# Side-chain replacements in a minibinder against a Knr4/Smi1-like protein

A tryptophan in a loop, surrounded by glutamates, marks the binding site on the target, a Knr4/Smi1-like domain-containing protein from Gammaproteobacteria. A 65-residue minibinder meets it with its second and third helices.

Target sequence: MHLPEEAEEVLRSNVKLCFDSKFLVTEKDAKWFQKNLGLGDPNSAFVAFYTITAFPPAGNGAELLTLESILENSAEDVKELPQGVGTRFVRLTSFEGEGAYYFDVETDKVYDVAWGEESELVNGRLSPLAECFFDFLAKYYKKT

Starting binder: GLEEIIDTGYDAIRYFVYDLGLSTSQAMINVEKVVQENYNLTRKEFYEVMAEVYKRFKALEAALQ

Co-folded model of the target and the binder:
């Protein structure tokens, strides 16, 4: 019960976008996420989603990056954006259109952050797009 | 400096939105292309230009409502 039904259904319909079954979430994967992203919960929906999803399917909103891209972009964001971006707040999308989505590794919340509003994000002044990553995925993959 | 480039981007987004009728989101995508194609910017400079263009445009939108 690590992913919402909406996300599971889309992934089942797009198995070519998922890792082989041998890449299912393990304790080793959870420890890797903790070490590299600071996620403390091995059962988080973020860990569950990104250990089994090679290429996130299209959903309701900006295109989600692969995990590789999230990590690469986080390293660059650390250099160029306010302190906390690229470490606590990892970017889930490219800068496309009006901004980007960010995931807070400490609170599990997701934010829709406009260009130039990253300081408001790190200062806690933005309202989240979703209260947790599980709920974000449910909304992102909800049929419309 | 960056001010000239910001002015170019701001002129571009106003053209895309008000003359061509693009959404703000699509207009910003096109502004990215204009800036990238015409200027050799570092990643930090590129972000600063785009952020300031967007900030100015949102201020304009607010003023026109």
């Amino acid at each position: 019960m690590h992913l919402p039904e909406e996300a599971e259904e889309v992934l089942r319909s797009n198995v070519k976008l998922c890792f082989d079954s041998k890449f299912l979430v393990t304790e080793k994967d959870a420890k890797w996420f903790q070490k590299n992203l600071g996620l403390g919960d091995p059962n988080s929906a973020f860990v569950a989603f990104y250990t089994i999803t090679a290429f996130p399917p299209a959903g309701n909103g900006a295109e989600l990056l692969t995990l590789e891209s999230i990590l690469e972009n986080s390293a660059e964001d650390v250099k160029e954006l306010p302190q906390g971006v690229g470490t606590r707040f990892v970017r889930l999308t490219s800068f496309e259109g009006e901004g980007a989505y960010y995931f807070d590794v400490e609170t599990d919340k997701v934010y829709d952050v406009a260009w130039g509003e990253e300081s408001e994000l790190v200062n806690g002044r933005l309202s989240p797009l979703a209260e947790c990553f599980f709920d974000f995925l449910a909304k992102y993959y909800k049929k419309t | 400096g960056l001010e000239e480039i910001i002015d170019t981007g701001y002129d571009a987004i106003r053209y895309f939105v008000y003359d061509l009728g693009l959404s703000t989101s699509q207009a910003m995508i096109n502004v990215e292309k204009v800036v990238q194609e015409n200027y050799n910017l570092t990643r930090k400079e590129f972000y600063e230009v785009m952020a300031e263009v967007y900030k100015r445009f949102k201020a304009l939108e607010a003023a026109l409502q």

All structures and shifts in binding described here are computed, and none has been checked by experiment. Each trial alters the parent sequence, the best design so far. Residues cited with numbers up to 65 are the binder's; higher numbers, such as the tryptophan W115, are the target's.

## K to V at position 44, Y to N at position 54

In helix 3, K44 grazes target E80, while Y54 hydrogen-bonds to E98 and rests against A114 and W115. The variant's engagement with the target likely fades sharply. No reliable binding arrangement emerges. Losing the ring may be responsible, but the two effects cannot be separated.

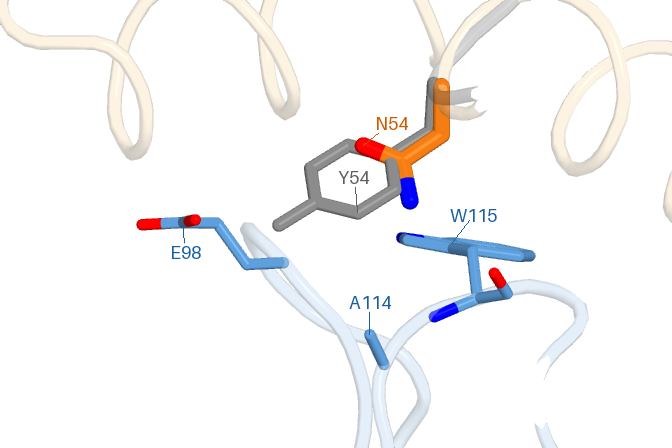
Y (gray) to N (orange) at position 54, overlaid on the parent's pose, with target E98, A114 and W115 (blue). Here and below, any dashes link polar atoms that lie close in one sampled model; the description keeps to bonds found in a majority of the models.

## R to V at position 43, A to F at position 51

In helix 3, R43 forms salt bridges with target E76 and E80, and A51 touches W115. The predicted outcome for binding is a steep decline. The variant cannot be placed with confidence; lost charge pairing or crowding by phenylalanine could contribute.

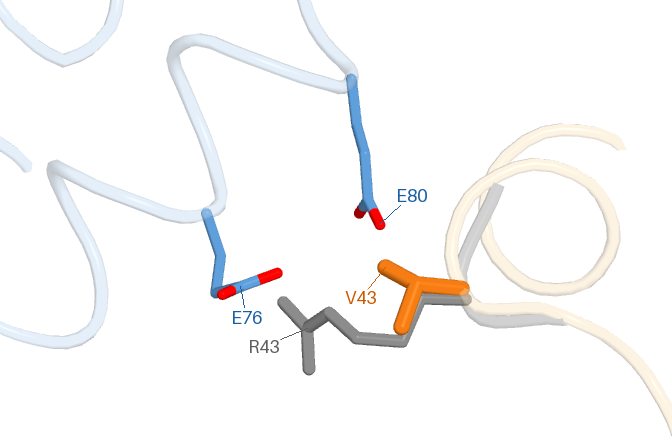
R to V at position 43, overlaid on the parent's pose, with target E76 and E80.

## K to R at position 58

K58 in helix 3 only brushes target E98. What follows for modelled binding is no net effect. Arginine pairs with E117, but such a peripheral salt bridge may gain little over contact with water. The parent sequence stays.

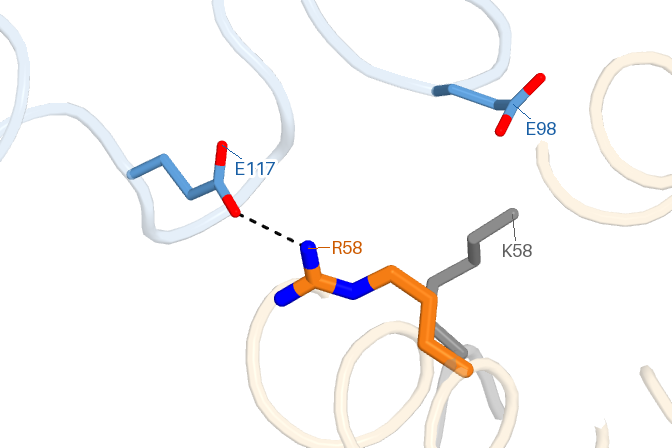
K to R at position 58, with target E98 and E117.

## T to V at position 24, I to T at position 29

In helix 2, T24 lies against target E98 and I29 skims G97. This variant's engagement likely intensifies. V24 keeps the E98 contact and T29 hydrogen-bonds to the G97 backbone, although R43 loses its salt bridge with E80. A small hydroxyl side chain may suit exposed loop backbone, but neither replacement is tested alone. Both enter the parent sequence.

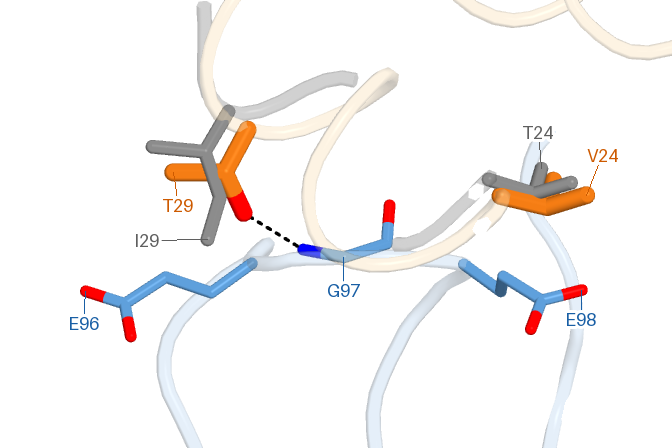
I to T at position 29 and T to V at position 24, with target E96, G97 and E98.

## V to N at position 24, Y to W at position 54

V24 and Y54 both contact target E98, and Y54 also meets A114 and W115. The computed outcome is a decline in binding. The variant's placement is uncertain. Tryptophan is bulkier than tyrosine and lacks its hydroxyl, though asparagine may also cost something.

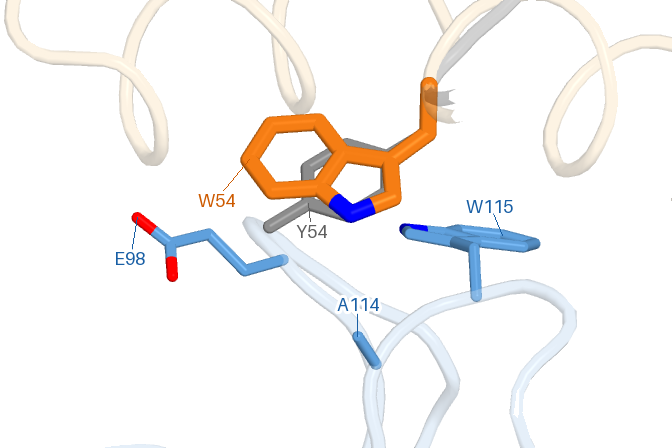
Y to W at position 54, with target E98, A114 and W115.

## K to F at position 44, Y to L at position 47

In this parent sequence, the K44 backbone hydrogen-bonds to target E80, and Y47, a turn along helix 3, nestles among L81, F95 and W115. What follows is severe predicted impairment. No dependable complex results, perhaps partly because leucine cannot fill the ring's space.

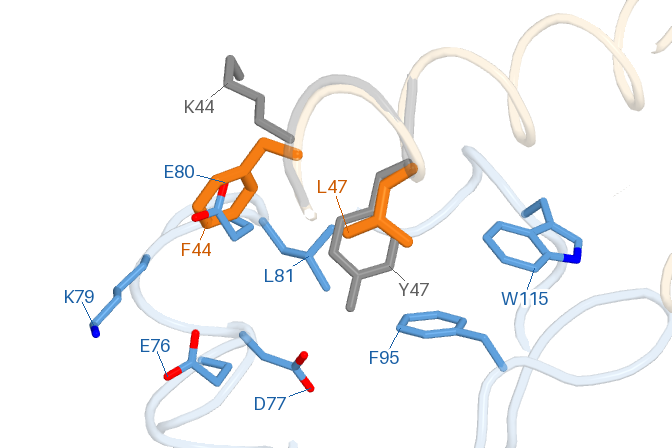
Y to L at position 47 and K to F at position 44, overlaid on the parent's pose, with target E80, L81, F95 and W115.

## Y to F at position 47, A to L at position 51

Y47 sits against target L81, F95 and W115, while A51 now only grazes W115 and G116. Engagement likely fades greatly. With no trustworthy structure, the missing hydroxyl and the larger residue at 51 both remain possible causes.

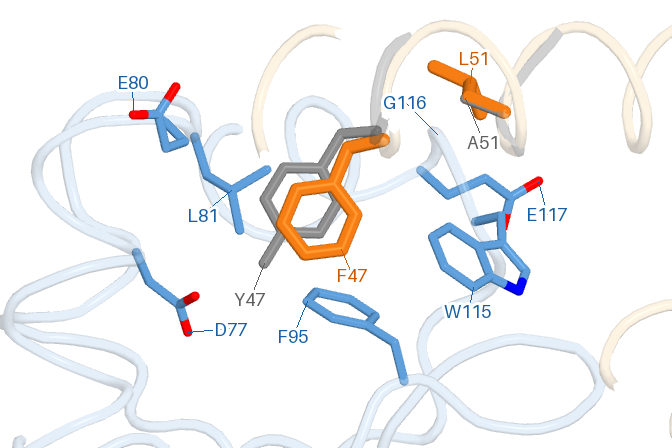
Y to F at position 47 and A to L at position 51, overlaid on the parent's pose, with target L81, F95, W115 and G116.

## K to Y at position 44

K44 hydrogen-bonds through its backbone to target E80. The expected outcome for binding is a decline. Y44 makes only glancing contact with E80, and removing a positive charge beside this acidic helix may be unfavorable.

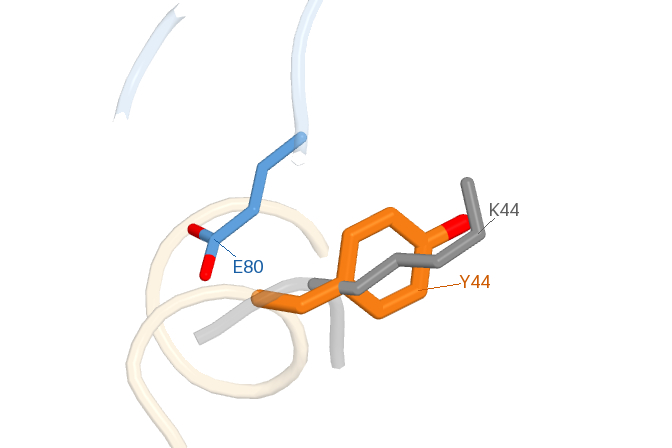
K to Y at position 44, with target E80.

## A to V at position 51

A51 scarcely reaches target W115 and G116. What follows for predicted binding is enhancement. Valine settles against both, suggesting that its branched hydrophobic side chain fills a small gap. V51 joins the parent sequence.

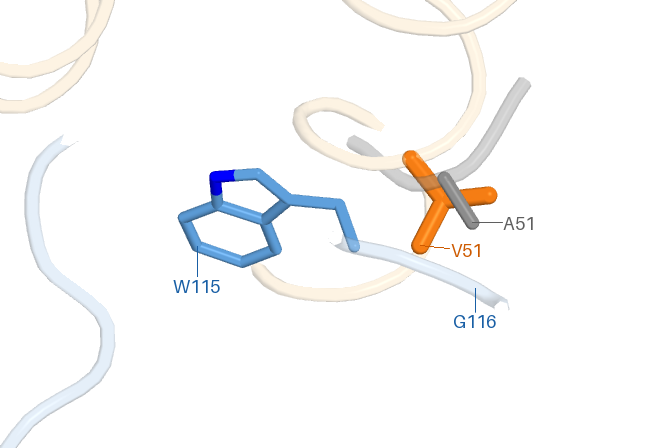
A to V at position 51, with target W115 and G116.

## Y to A at position 54

Y54 covers target A114 and W115 and hydrogen-bonds to E98. The alanine variant's engagement likely fades steeply, and it finds no convincing placement. As a lone replacement, it points to this tyrosine as an anchor.

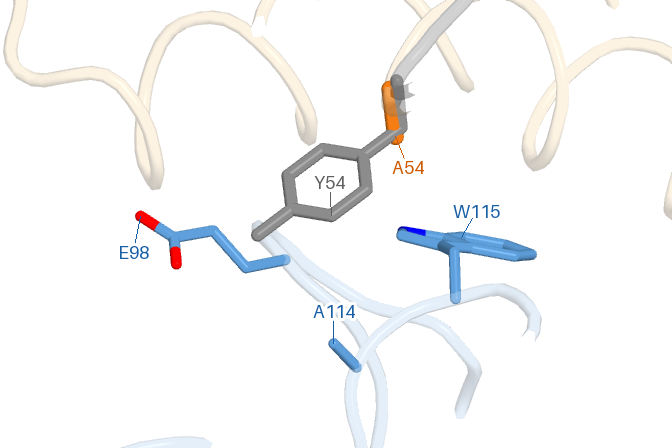
Y to A at position 54, with target E98, A114 and W115.

## G to M at position 9, Y to R at position 54

G9 in helix 1 has no lasting target contact; Y54 meets E98, A114 and W115. The modelled outcome is a large decline. M9 makes no steady contact either. R54 still touches A114 and W115, and both it and K58 form salt bridges with E98, but S25 loses E98 and M28 loses W115. Charge pairing seems a poor substitute for the ring, although M9 could also disturb the binder.

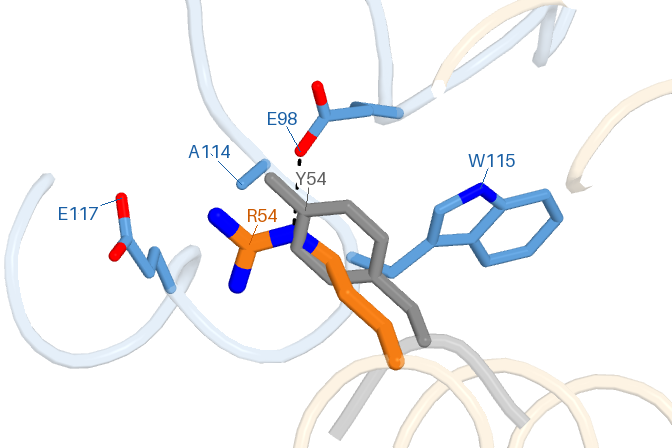
Y to R at position 54, with target E98, A114, W115 and E117.

## Y to W at position 47, M to L at position 50

Besides its hydrophobic contacts, Y47 now hydrogen-bonds to target E118 and the G116 backbone. M50, also in helix 3, leans on W115. Severe impairment of binding is predicted to follow. The binder's position is unresolved; either new shape might fit poorly around W115.

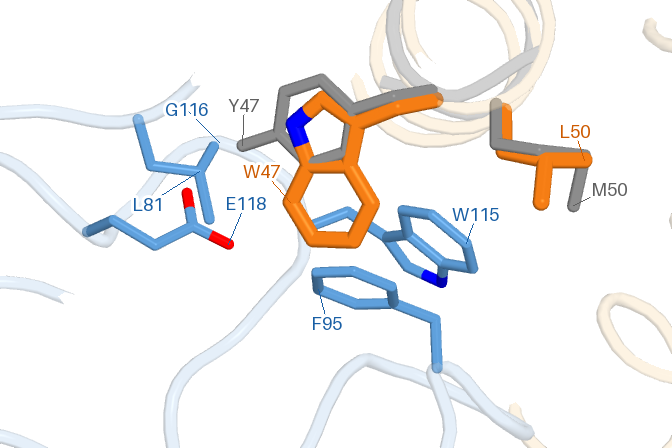
Y to W at position 47 and M to L at position 50, overlaid on the parent's pose, with target L81, F95 and W115.

## S to R at position 25, E to K at position 32

In helix 2, S25 contacts target E98, while E32 lightly brushes F95, E96, G97 and W115. Engagement likely intensifies greatly. R25 retains the E98 contact, K32 forms a salt bridge with E96 and a hydrogen bond to the F95 backbone, and T29 gains a hydrogen bond to E96. Reversing the charge plausibly turns repulsion into attraction, though this trial cannot divide the credit. Both replacements enter the parent sequence.

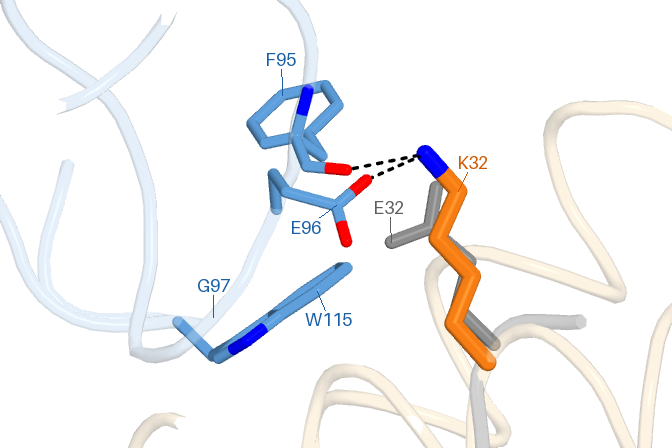
E to K at position 32, with target F95, E96, G97 and W115.

## K to R at position 44, Y to I at position 54

K44 skims target E80, and Y54 spans E98, A114 and W115. The predicted outcome is a sharp decline in binding. No reliable arrangement appears, consistent with isoleucine offering neither a flat ring nor a hydroxyl, though R44 may contribute.

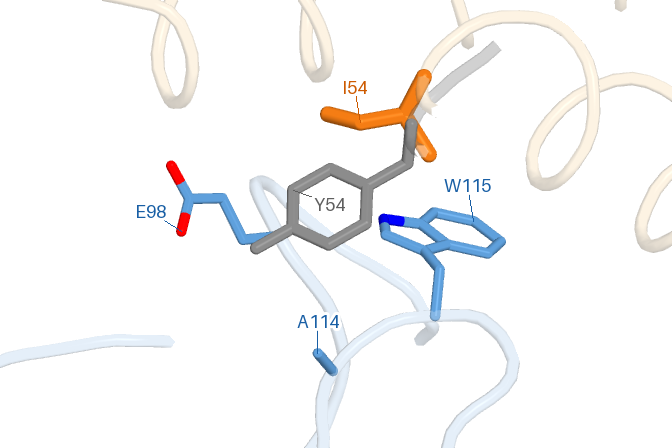
Y to I at position 54, with target E98, A114 and W115.

## M to Q at position 28, Y to D at position 47

M28 in helix 2 rests on target G97 and W115; Y47 lies among L81, F95, W115 and E118. What follows for computed binding is major impairment. The complex is poorly defined. Both replacements remove hydrophobic surface, and aspartate may also repel E118.

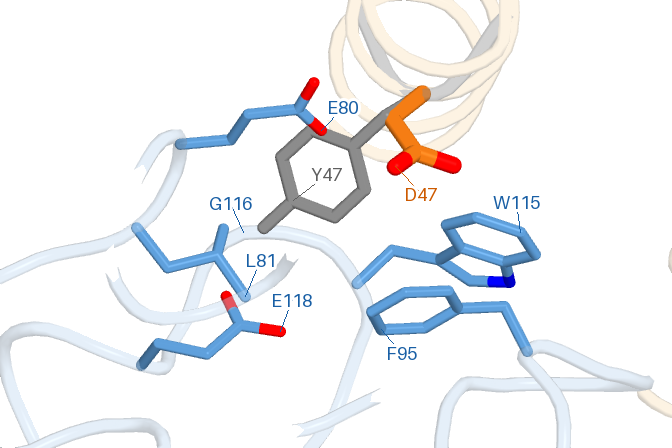
Y to D at position 47, overlaid on the parent's pose, with target L81, F95, W115 and E118.

## R to L at position 25, K to M at position 44

R25 lies along target E98, and K44 just reaches E80. Engagement likely fades sharply. L25 and M44 rest against those same glutamates, while binder R43 comes near the like-charged target R91. Removing positive charges from a face that meets acidic residues may be costly, but the contacts do not fully explain so large a loss.

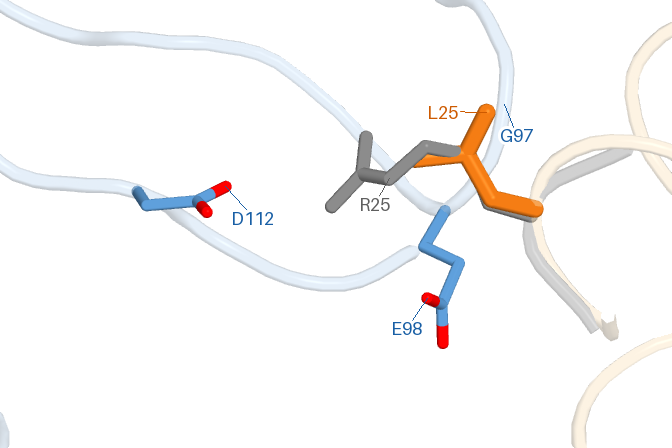
R to L at position 25, with target G97, E98 and D112.

## R to A at position 25

R25 contacts target E98. The expected outcome for binding is essentially no change. Alanine only grazes G97 and E98, so arginine appears dispensable, and K32 probably supplies most of their earlier joint gain. The parent sequence keeps R25.

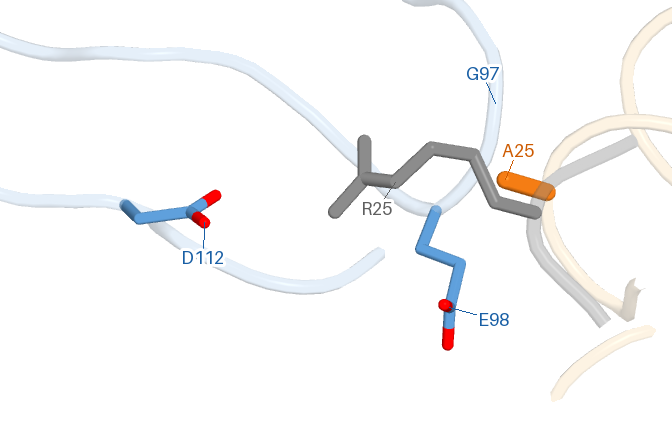
R to A at position 25, with target G97, E98 and D112.

## K to R at position 44, Y to L at position 47

K44 brushes target E80; Y47 contacts L81, F95 and W115 and hydrogen-bonds to G116 and E118. What follows is a large predicted impairment. R44 lies against E80, and R43 pairs with D77 while approaching R91. L47 retains only F95, so the loss of tyrosine's network is a plausible cause, though not an isolated one.

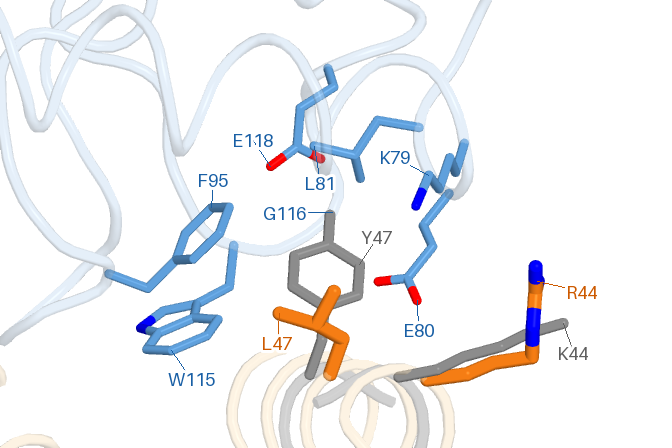
Y to L at position 47 and K to R at position 44, with target E80, L81, F95, W115 and E118.

## R to A at position 25, Y to F at position 47

R25 touches target E98, and Y47 hydrogen-bonds to E118 and the G116 backbone from its hydrophobic niche. The variant's engagement likely fades. A25 skims G97 and E98, while F47 preserves the ring contacts without the hydrogen bonds. Because A25 alone makes little difference, the missing hydroxyl is the probable cause.

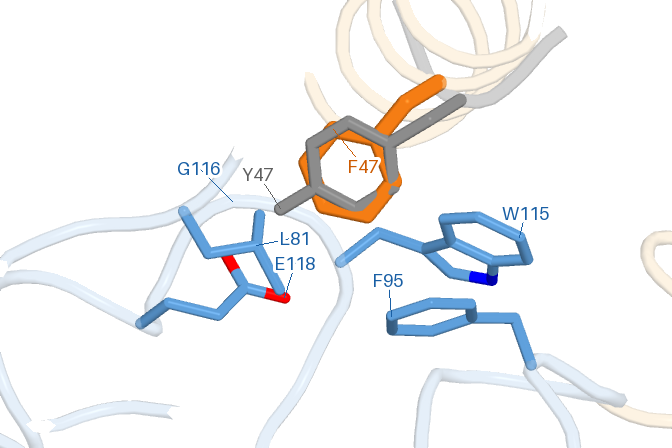
Y to F at position 47, with target L81, F95, W115, G116 and E118.

## The final design and what the target wants

The best design carries V24, R25, T29, K32 and V51. Its interface is confidently modelled, and it is predicted to bind far better than the starting binder.

Final binder: GLEEIIDTGYDAIRYFVYDLGLSVRQAMTNVKKVVQENYNLTRKEFYEVMVEVYKRFKALEAALQ

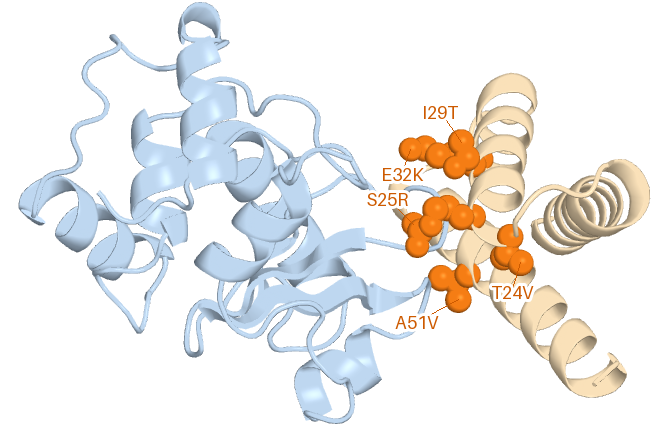
The final complex, with the target pale blue, the binder pale orange and side chains that differ from the start as orange spheres.

The predictions favor tyrosines at binder positions 47 and 54, each combining a ring against target W115 with hydrogen bonding to a neighboring glutamate. M28, M50 and a compact valine at 51 complete the hydrophobic surround. Along the target loop from F95 to E98, they favor lysine at 32 and threonine at 29 together with valine at 24, while position 25 accepts arginine or alanine. Near the acidic helix bearing E76 and E80, they support keeping R43 and K44, although only K44 is tested alone.

The predictions disfavor replacing either tyrosine, even with another aromatic residue, and leaving a negative charge beside target E96. Leucine and phenylalanine at 51 also look best avoided, though both appear only alongside other replacements.